The starting design was a 66-residue minibinder modelled against a DUF2442 domain-containing protein from Sulfobacillus thermosulfidooxidans.

Target: MIPTVVQVYAQQNYLIVQFDDGKIVRWDASALRQIGGVFTKLQDDRVFVEELTVLNGSVAWSRDFDPDHCIDLDPLRLYTEGEIINVTKEPDSE

Starting design: GIILEIRIIDENGNVVEEVSKIFEAEEITEENMREGYKELKKAVRKVIKKGKKPKEVAPRFRKVSQ

The binder's third strand, from Glu56 to Phe61, ran beside target residues 53 to 56 and reached Gln7, Tyr9 and Phe65. Its first helix lay across the target's strands, with binder Met33 nestled among them. All structures and outcomes here came from computational prediction, and none was measured. Each round edited the incumbent, the best design so far, and was compared with it.

## Round 1: positions 4 and 61

Binder Leu4 to Tyr and Phe61 to Leu sent computed binding far down. Phe61 had rested against target Gln7, Val8 and Tyr9, while Leu4, on the first strand, only grazed Gln7. The variant could not be placed reliably, and either the lost ring or the added one may have been responsible.

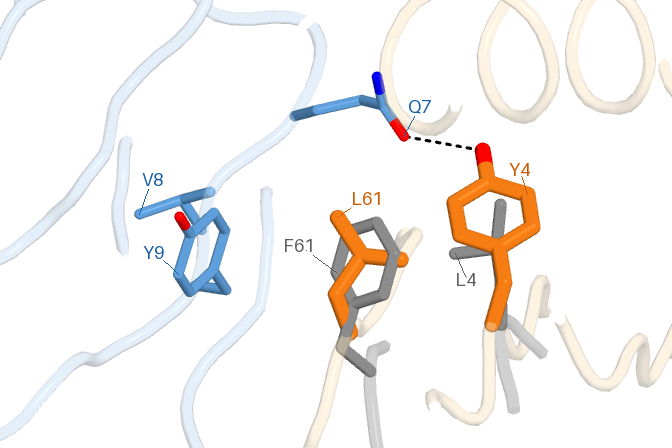
Binder Phe61 to Leu and Leu4 to Tyr near target Gln7, Val8 and Tyr9, with old side chains gray, new ones orange and target residues blue. In every panel, a dashed line is a polar contact in that particular model; only those that persist from model to model count as bonds in the text.

## Round 2: positions 33 and 57

With Met33 to Leu and Val57 to Ile, the binder underperformed badly in silico. Met33 had touched target Gln7, Tyr9, Ile16, Gln18 and Ile24, whereas Val57 merely brushed target Val54. Both edits kept hydrophobic character, yet no dependable pose emerged.

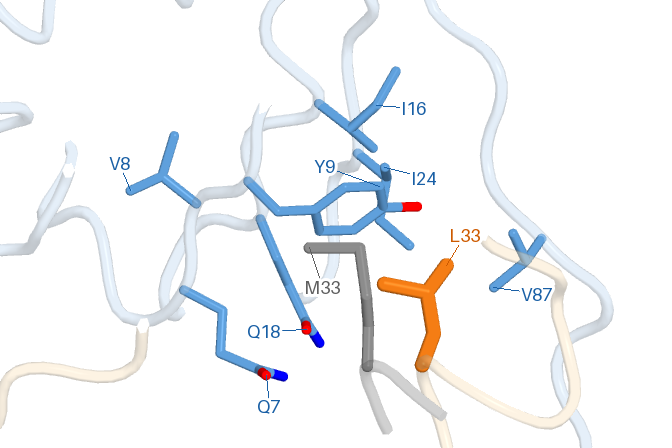
Binder Met33 to Leu among target Gln7, Tyr9, Ile16, Gln18 and Ile24.

## Round 3: positions 28, 36, 37 and 59

Binder Ile28 to Leu, Gly36 to Ala, Tyr37 to Phe and Pro59 to Ile together drove computed binding sharply down. Ile28, in a loop, had held target Tyr9. On the helix, Gly36 had skimmed target Gln7 and Tyr37 had met Val6, while Pro59 had leaned on target Gln7 and Val54. The variant's placement was uncertain, and no edit could be singled out.

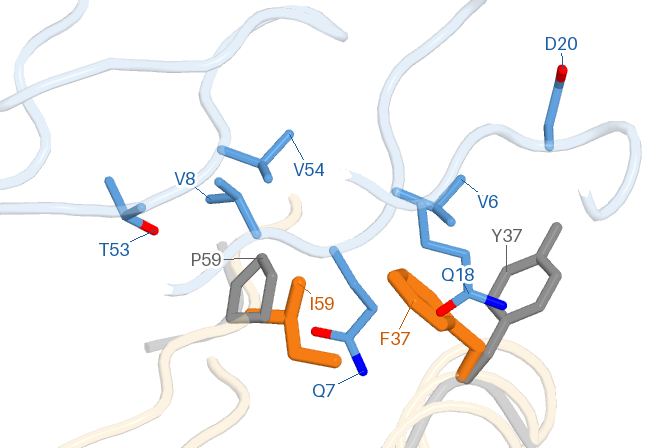
Binder Pro59 to Ile and Tyr37 to Phe, overlaid on the incumbent's pose, near target Val6, Gln7 and Val54.

## Round 4: positions 7, 30, 56 and 59

Binder Arg7 to Gln, Glu30 to Ala, Glu56 to Thr and Pro59 to Asn left computed binding about level, so the incumbent stayed. Unlike proline, Asn59 had a backbone NH to offer, and it paired with the backbone of target Val54 while also hydrogen bonding to that of Val6. The binder's new Gln7 still touched target Phe65. However, Ala30 largely let go of target Ile24 and Asn86, and Thr56 lost a hydrogen bond to target Asn56. Gains and losses may have cancelled.

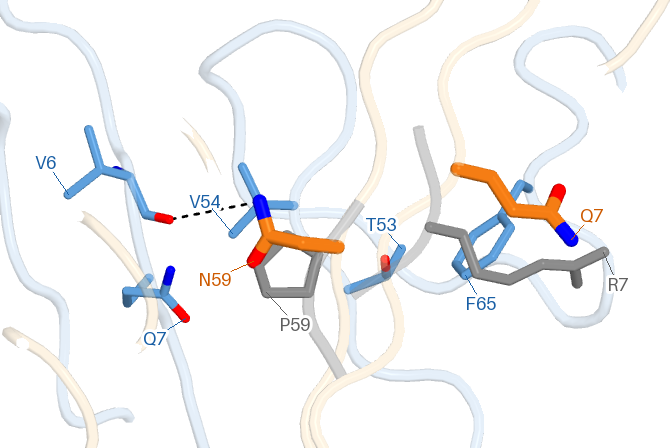
Binder Pro59 to Asn and Arg7 to Gln near target Val6, Gln7, Val54 and Phe65.

## Round 5: position 61

Binder Phe61 to Asn, made alone, underperformed heavily in silico. A small amide replaced the ring that had covered target Gln7, Val8 and Tyr9, and no reliable pose remained. In this background, the design apparently depended on that nonpolar contact.

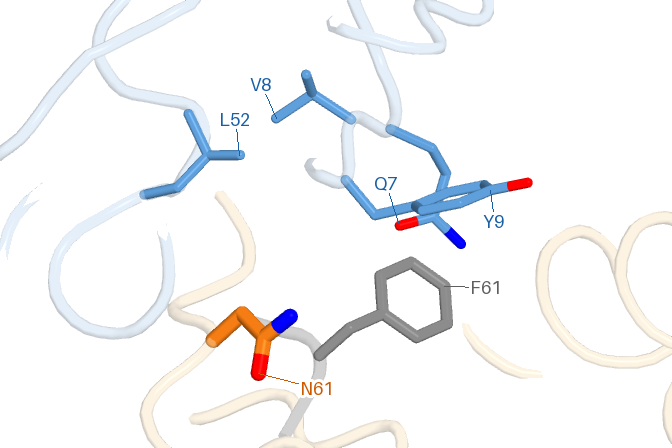
Binder Phe61 to Asn, overlaid on the incumbent's pose, beside target Gln7, Val8 and Tyr9.

## Round 6: positions 59 and 61

Binder Pro59 to Asn and Phe61 to Ile raised computed binding, and this design became the incumbent. Asn59 hydrogen bonded to target Gln7 and the Val6 backbone, and paired its own backbone with Val54. Nearby, binder Val57 gained backbone pairing with target Asn56, and binder Arg60 bonded to target Thr53. Ile61 touched only target Gln7, so better strand pairing was a plausible explanation, though the edits were not separated.

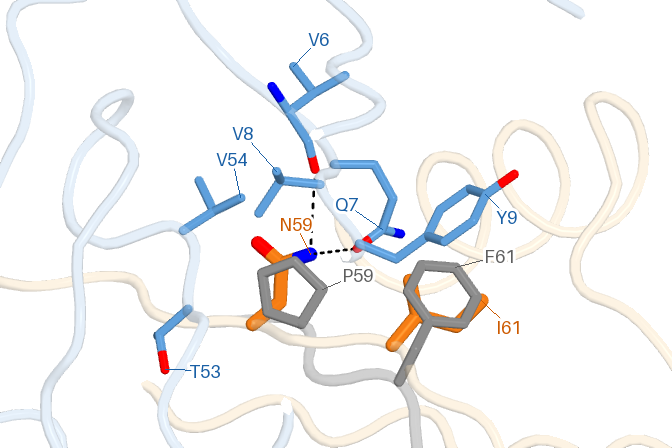
Binder Pro59 to Asn and Phe61 to Ile near target Val6, Gln7, Tyr9 and Val54.

## Round 7: position 34

Computed binding held steady after binder Arg34 to His, and the edit was not kept. Both side chains reached from the helix to make only glancing contact with target Gln18, so little seemed at stake.

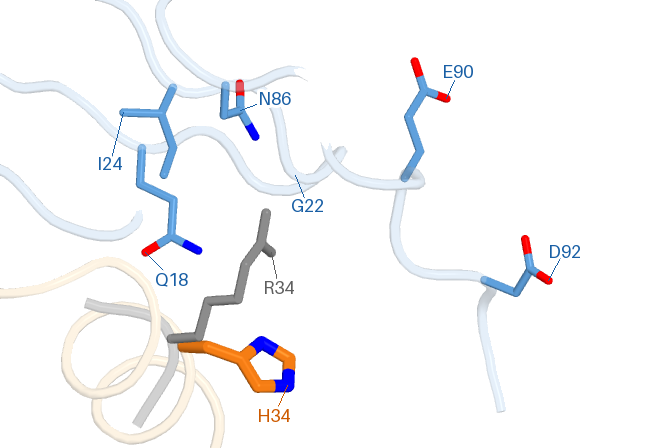
Binder Arg34 to His near target Gln18, Ile24 and Asn86.

## Round 8: position 61

Binder Ile61 to Asn brought computed binding steeply down. Ile61 had lain against target Gln7, and the variant had no trustworthy pose. Even with binder Asn59 present, an amide here seemed unable to replace a nonpolar side chain.

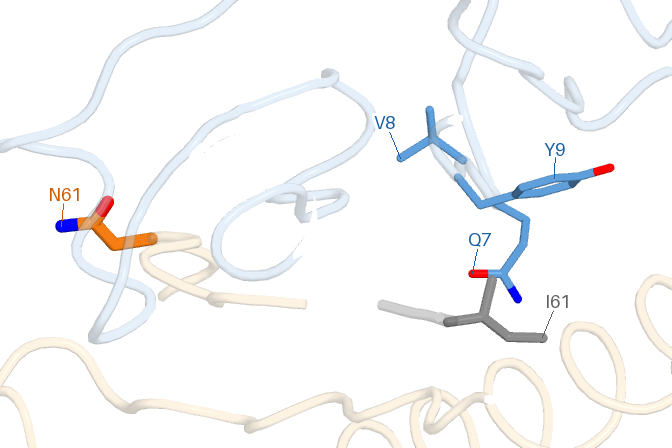
Binder Ile61 to Asn, overlaid on the incumbent's pose, beside target Gln7, Val8 and Tyr9.

## Round 9: position 7

The binder carrying Arg7 to Asp greatly underperformed in silico. From the first strand, Arg7 had leaned on target Phe65 and hydrogen bonded to the backbone of Asp64. The variant could not be placed with confidence, perhaps because a short carboxylate suited neither the aromatic ring nor its acidic neighbour.

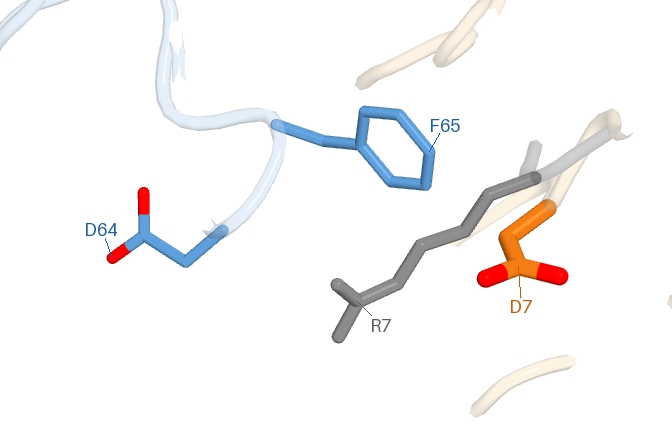
Binder Arg7 to Asp, overlaid on the incumbent's pose, near target Asp64 and Phe65.

## Round 10: positions 28, 47, 58 and 59

Computed binding fell a long way with binder Ile28 to Leu, Val47 to Phe, Ala58 to Gln and Asn59 to Ile. Ile28 had held target Tyr9 and Ala58 had sat against target Phe65, while Val47, on the helix, made no lasting contact. Isoleucine could not supply Asn59's side-chain hydrogen bonds, but without a credible pose that was only one possible cause.

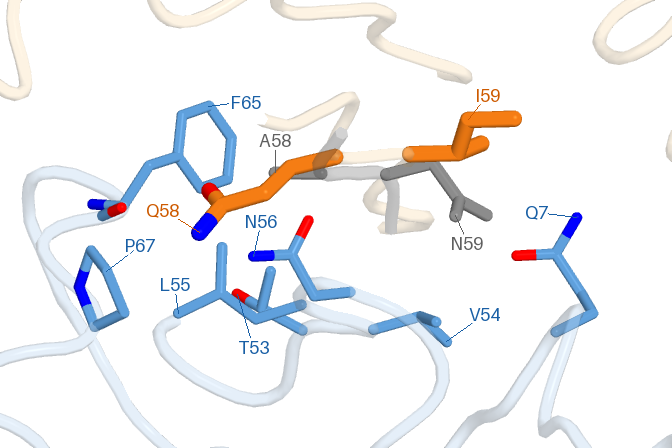
Binder Asn59 to Ile and Ala58 to Gln, overlaid on the incumbent's pose, near target Gln7, Val54 and Phe65.

## Round 11: positions 30 and 60

Binder Glu30 to Asn and Arg60 to His underperformed by a wide margin in silico. Glu30 had touched target Ile24 and bonded to Thr88. Arg60 had hydrogen bonded to target Thr53 and the backbones of Glu50, Ser62 and Arg63. Histidine probably could not span that network, although both edits shortened side chains and the resulting pose was unreliable.

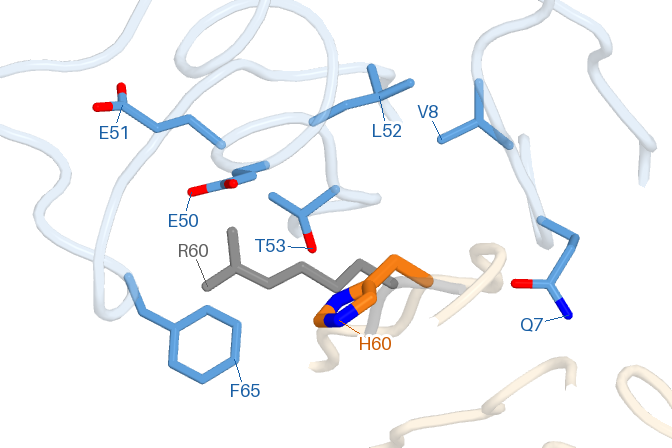
Binder Arg60 to His near target Glu50, Leu52, Thr53 and Phe65.

## Round 12: positions 7 and 30

After binder Arg7 to Tyr and Glu30 to Val, computed binding went down. The new side chains still touched target Phe65 and Ile24 respectively, but the hydrogen bonds to target Asp64 and Thr88 disappeared, as did binder Arg60's bond to target Thr53. Nonpolar contact apparently did not make up for them.

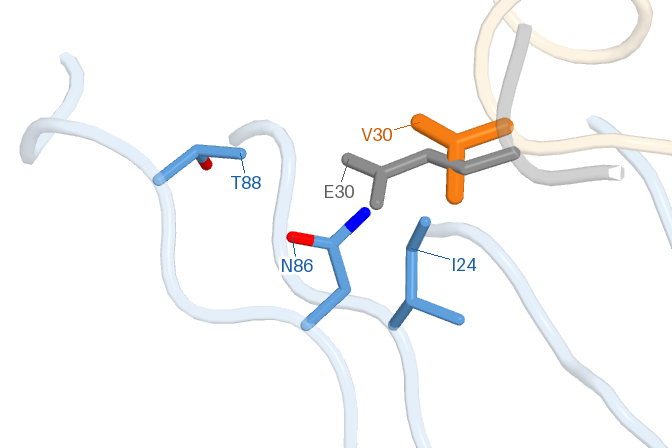
Binder Glu30 to Val near target Ile24, Asn86 and Thr88.

## Round 13: position 59

Binder Asn59 to Met lowered computed binding drastically, leaving no dependable pose. Methionine kept a backbone NH for pairing with target Val54, but lacked an amide for target Val6 and Gln7. This suggested that the side chain itself mattered, through its compact size, its polarity or both.

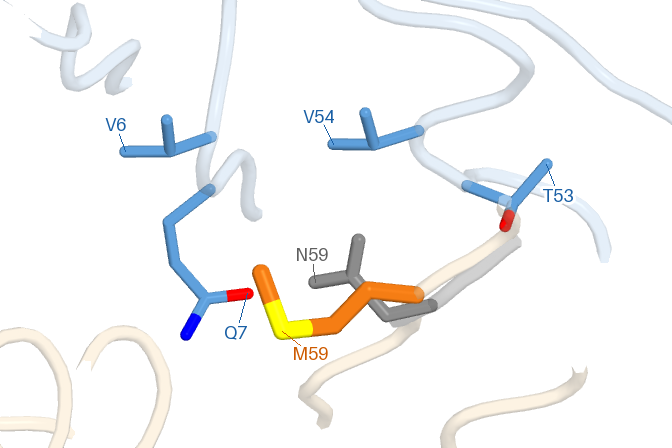
Binder Asn59 to Met near target Val6, Gln7, Thr53 and Val54.

## Round 14: position 56

Binder Glu56 to Thr outperformed the incumbent in silico and replaced it. Glutamate had only skimmed target Asn56 and Pro67, whereas threonine settled against Pro67, and binder Lys55 gained a backbone hydrogen bond to target Asn56. Beta-branched residues favor strands, which may have steadied this end of the pairing.

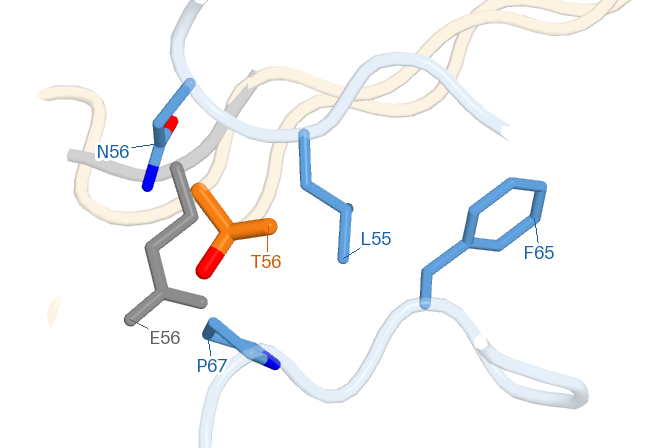
Binder Glu56 to Thr near target Asn56, Phe65 and Pro67.

## Round 15: positions 33, 56, 57 and 61

Binder Met33 to Leu, Thr56 to Ile, Val57 to Ile and Ile61 to Asn sent computed binding far up, and all were carried forward. Where Ile61 had simply touched target Gln7, Asn61 hydrogen bonded to it and to the Val8 backbone, and rested against Tyr9. Binder Ile2 and Glu27 also engaged Tyr9, although Asn59 lost its bond to target Gln7. Leu33 touched target Gln7 and Ile24, while Ile56 and Ile57 preserved their predecessors' contacts.

Asn61 had fared badly in rounds 5 and 8, as had Leu33 with Ile57 in round 2, so their value evidently depended on context. Perhaps the shorter Leu33 let Asn61 settle around target Gln7 and Tyr9.

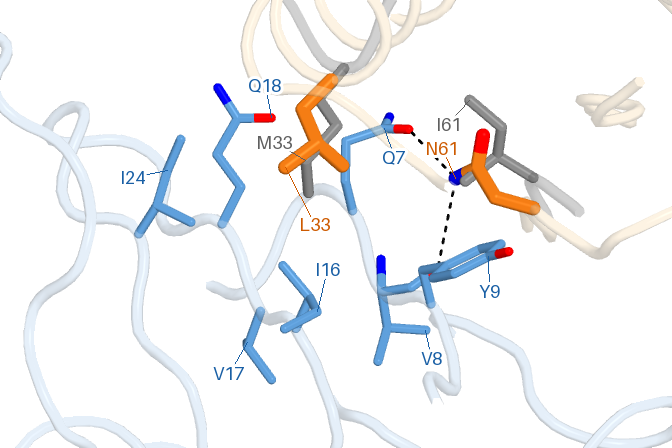
Binder Met33 to Leu and Ile61 to Asn around target Gln7, Val8, Tyr9 and Ile24.

## Round 16: position 4

Binder Leu4 to Ser made no real difference to computed binding and was not retained. Leucine had scarcely reached target Gln7 and serine made no lasting contact, consistent with a peripheral position.

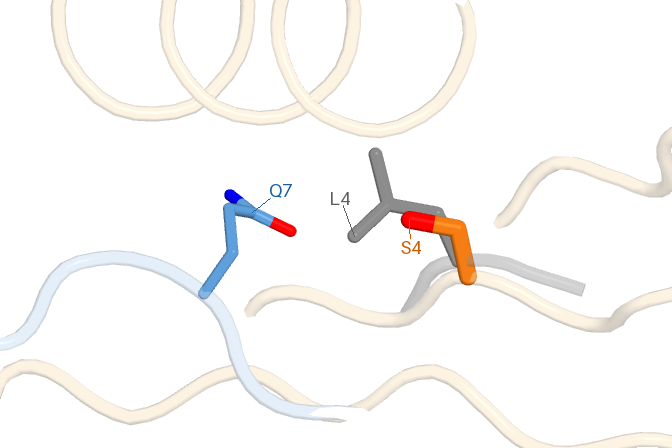
Binder Leu4 to Ser near target Gln7.

## Round 17: positions 34 and 63

With Arg34 to Asn and Lys63 to Met, the binder underperformed in silico. Position 34 traded contact with target Thr88 for a hydrogen bond to Gln18, and position 63, on the third strand, lost its faint touch on target Tyr9. Binder Ile2 and Glu27 also released Tyr9, which may have outweighed the new bond.

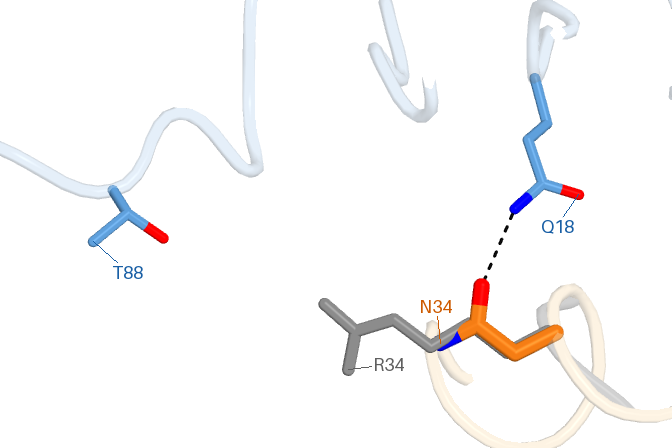
Binder Arg34 to Asn near target Gln18 and Thr88.

## Round 18: positions 30, 33, 59 and 63

Binder Glu30 to Gln, Leu33 to Phe, Asn59 to Arg and Lys63 to Arg pushed computed binding far down. Glu30 had bonded to target Thr88, and Lys63 had been marginal. Bulkier residues at 33 and 59 might have crowded target Gln7 and Val54, but no reliable pose was available to show it.

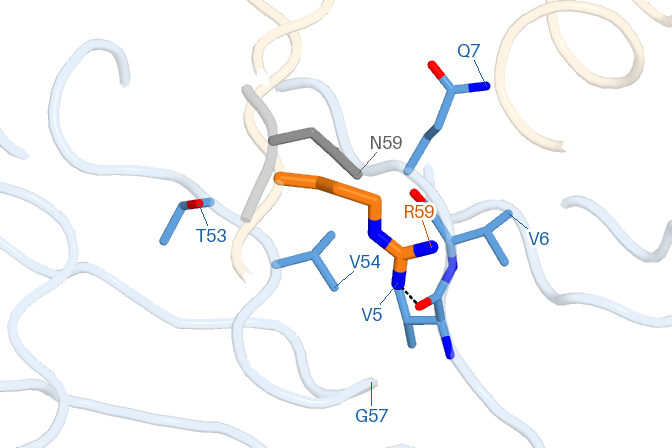
Binder Asn59 to Arg near target Val6, Gln7 and Val54.

## Round 19: position 61

Restoring the original residue, binder Asn61 to Phe, made computed binding drop sharply. The ring touched target Gln7 but could not reproduce the hydrogen bonds to it and Val8. Position 61 and binder Ile2 and Glu27 all lost target Tyr9, and binder Glu30 left target Ile24. This lone edit showed that the preference of round 5 had reversed in the new background.

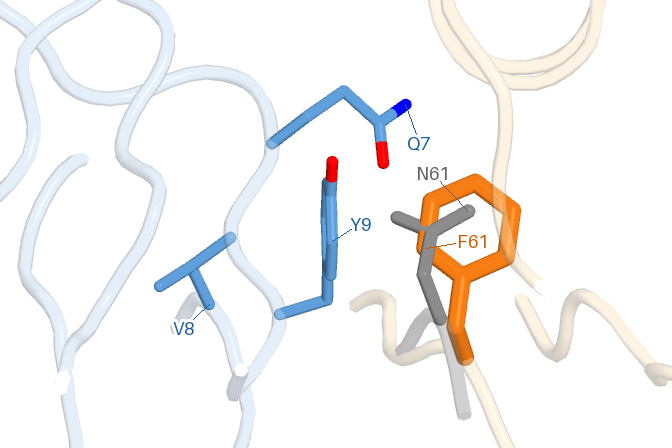
Binder Asn61 to Phe beside target Gln7, Val8 and Tyr9.

## What the predictions favored

The best design came from round 15 and far outperformed the start in silico, with a confidently predicted interface. It differed by Met33 to Leu, Glu56 to Ile, Val57 to Ile, Pro59 to Asn and Phe61 to Asn.

Final design: GIILEIRIIDENGNVVEEVSKIFEAEEITEENLREGYKELKKAVRKVIKKGKKPKIIANRNRKVSQ

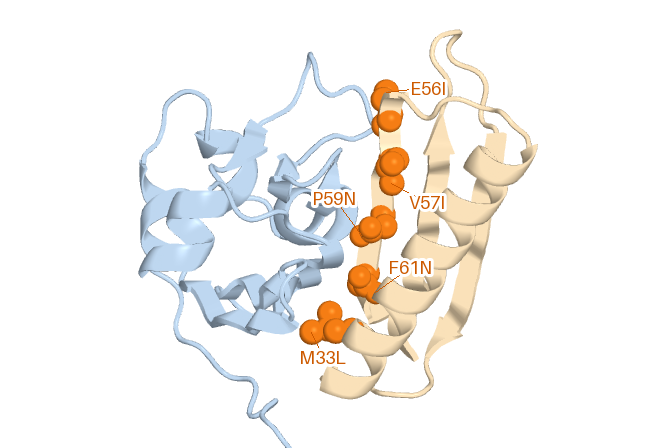
The final complex, with the target pale blue, the binder pale orange and side chains that differ from the start as orange spheres.

The predictions favored a binder strand paired with target Val54 and Asn56, with a beta-branched residue at binder position 56 against target Pro67. Compact amides at binder 59 and 61 bonded to target residues 6 to 8, although Asn61 helped only in a design that also carried Leu33, Ile56 and Ile57. Between those amides, the long Arg60 reached target backbone groups and Thr53.

Around that strand, binder Arg7 and Ala58 met target Phe65, while Ile2, Glu27 and Ile28 surrounded target Tyr9. The helix supplied a nonpolar Leu33 for target Gln7 and Ile24, Glu30 for Thr88, and Tyr37 for Val6 and Asp20.

The predictions argued against Asp at binder position 7, Met at 59, and Phe at 61 once its neighbours had changed. Long or branched replacements at 59 and a shorter one at 60 also fared badly within combined edits. Above all, each side chain had to be judged together with the residues around it.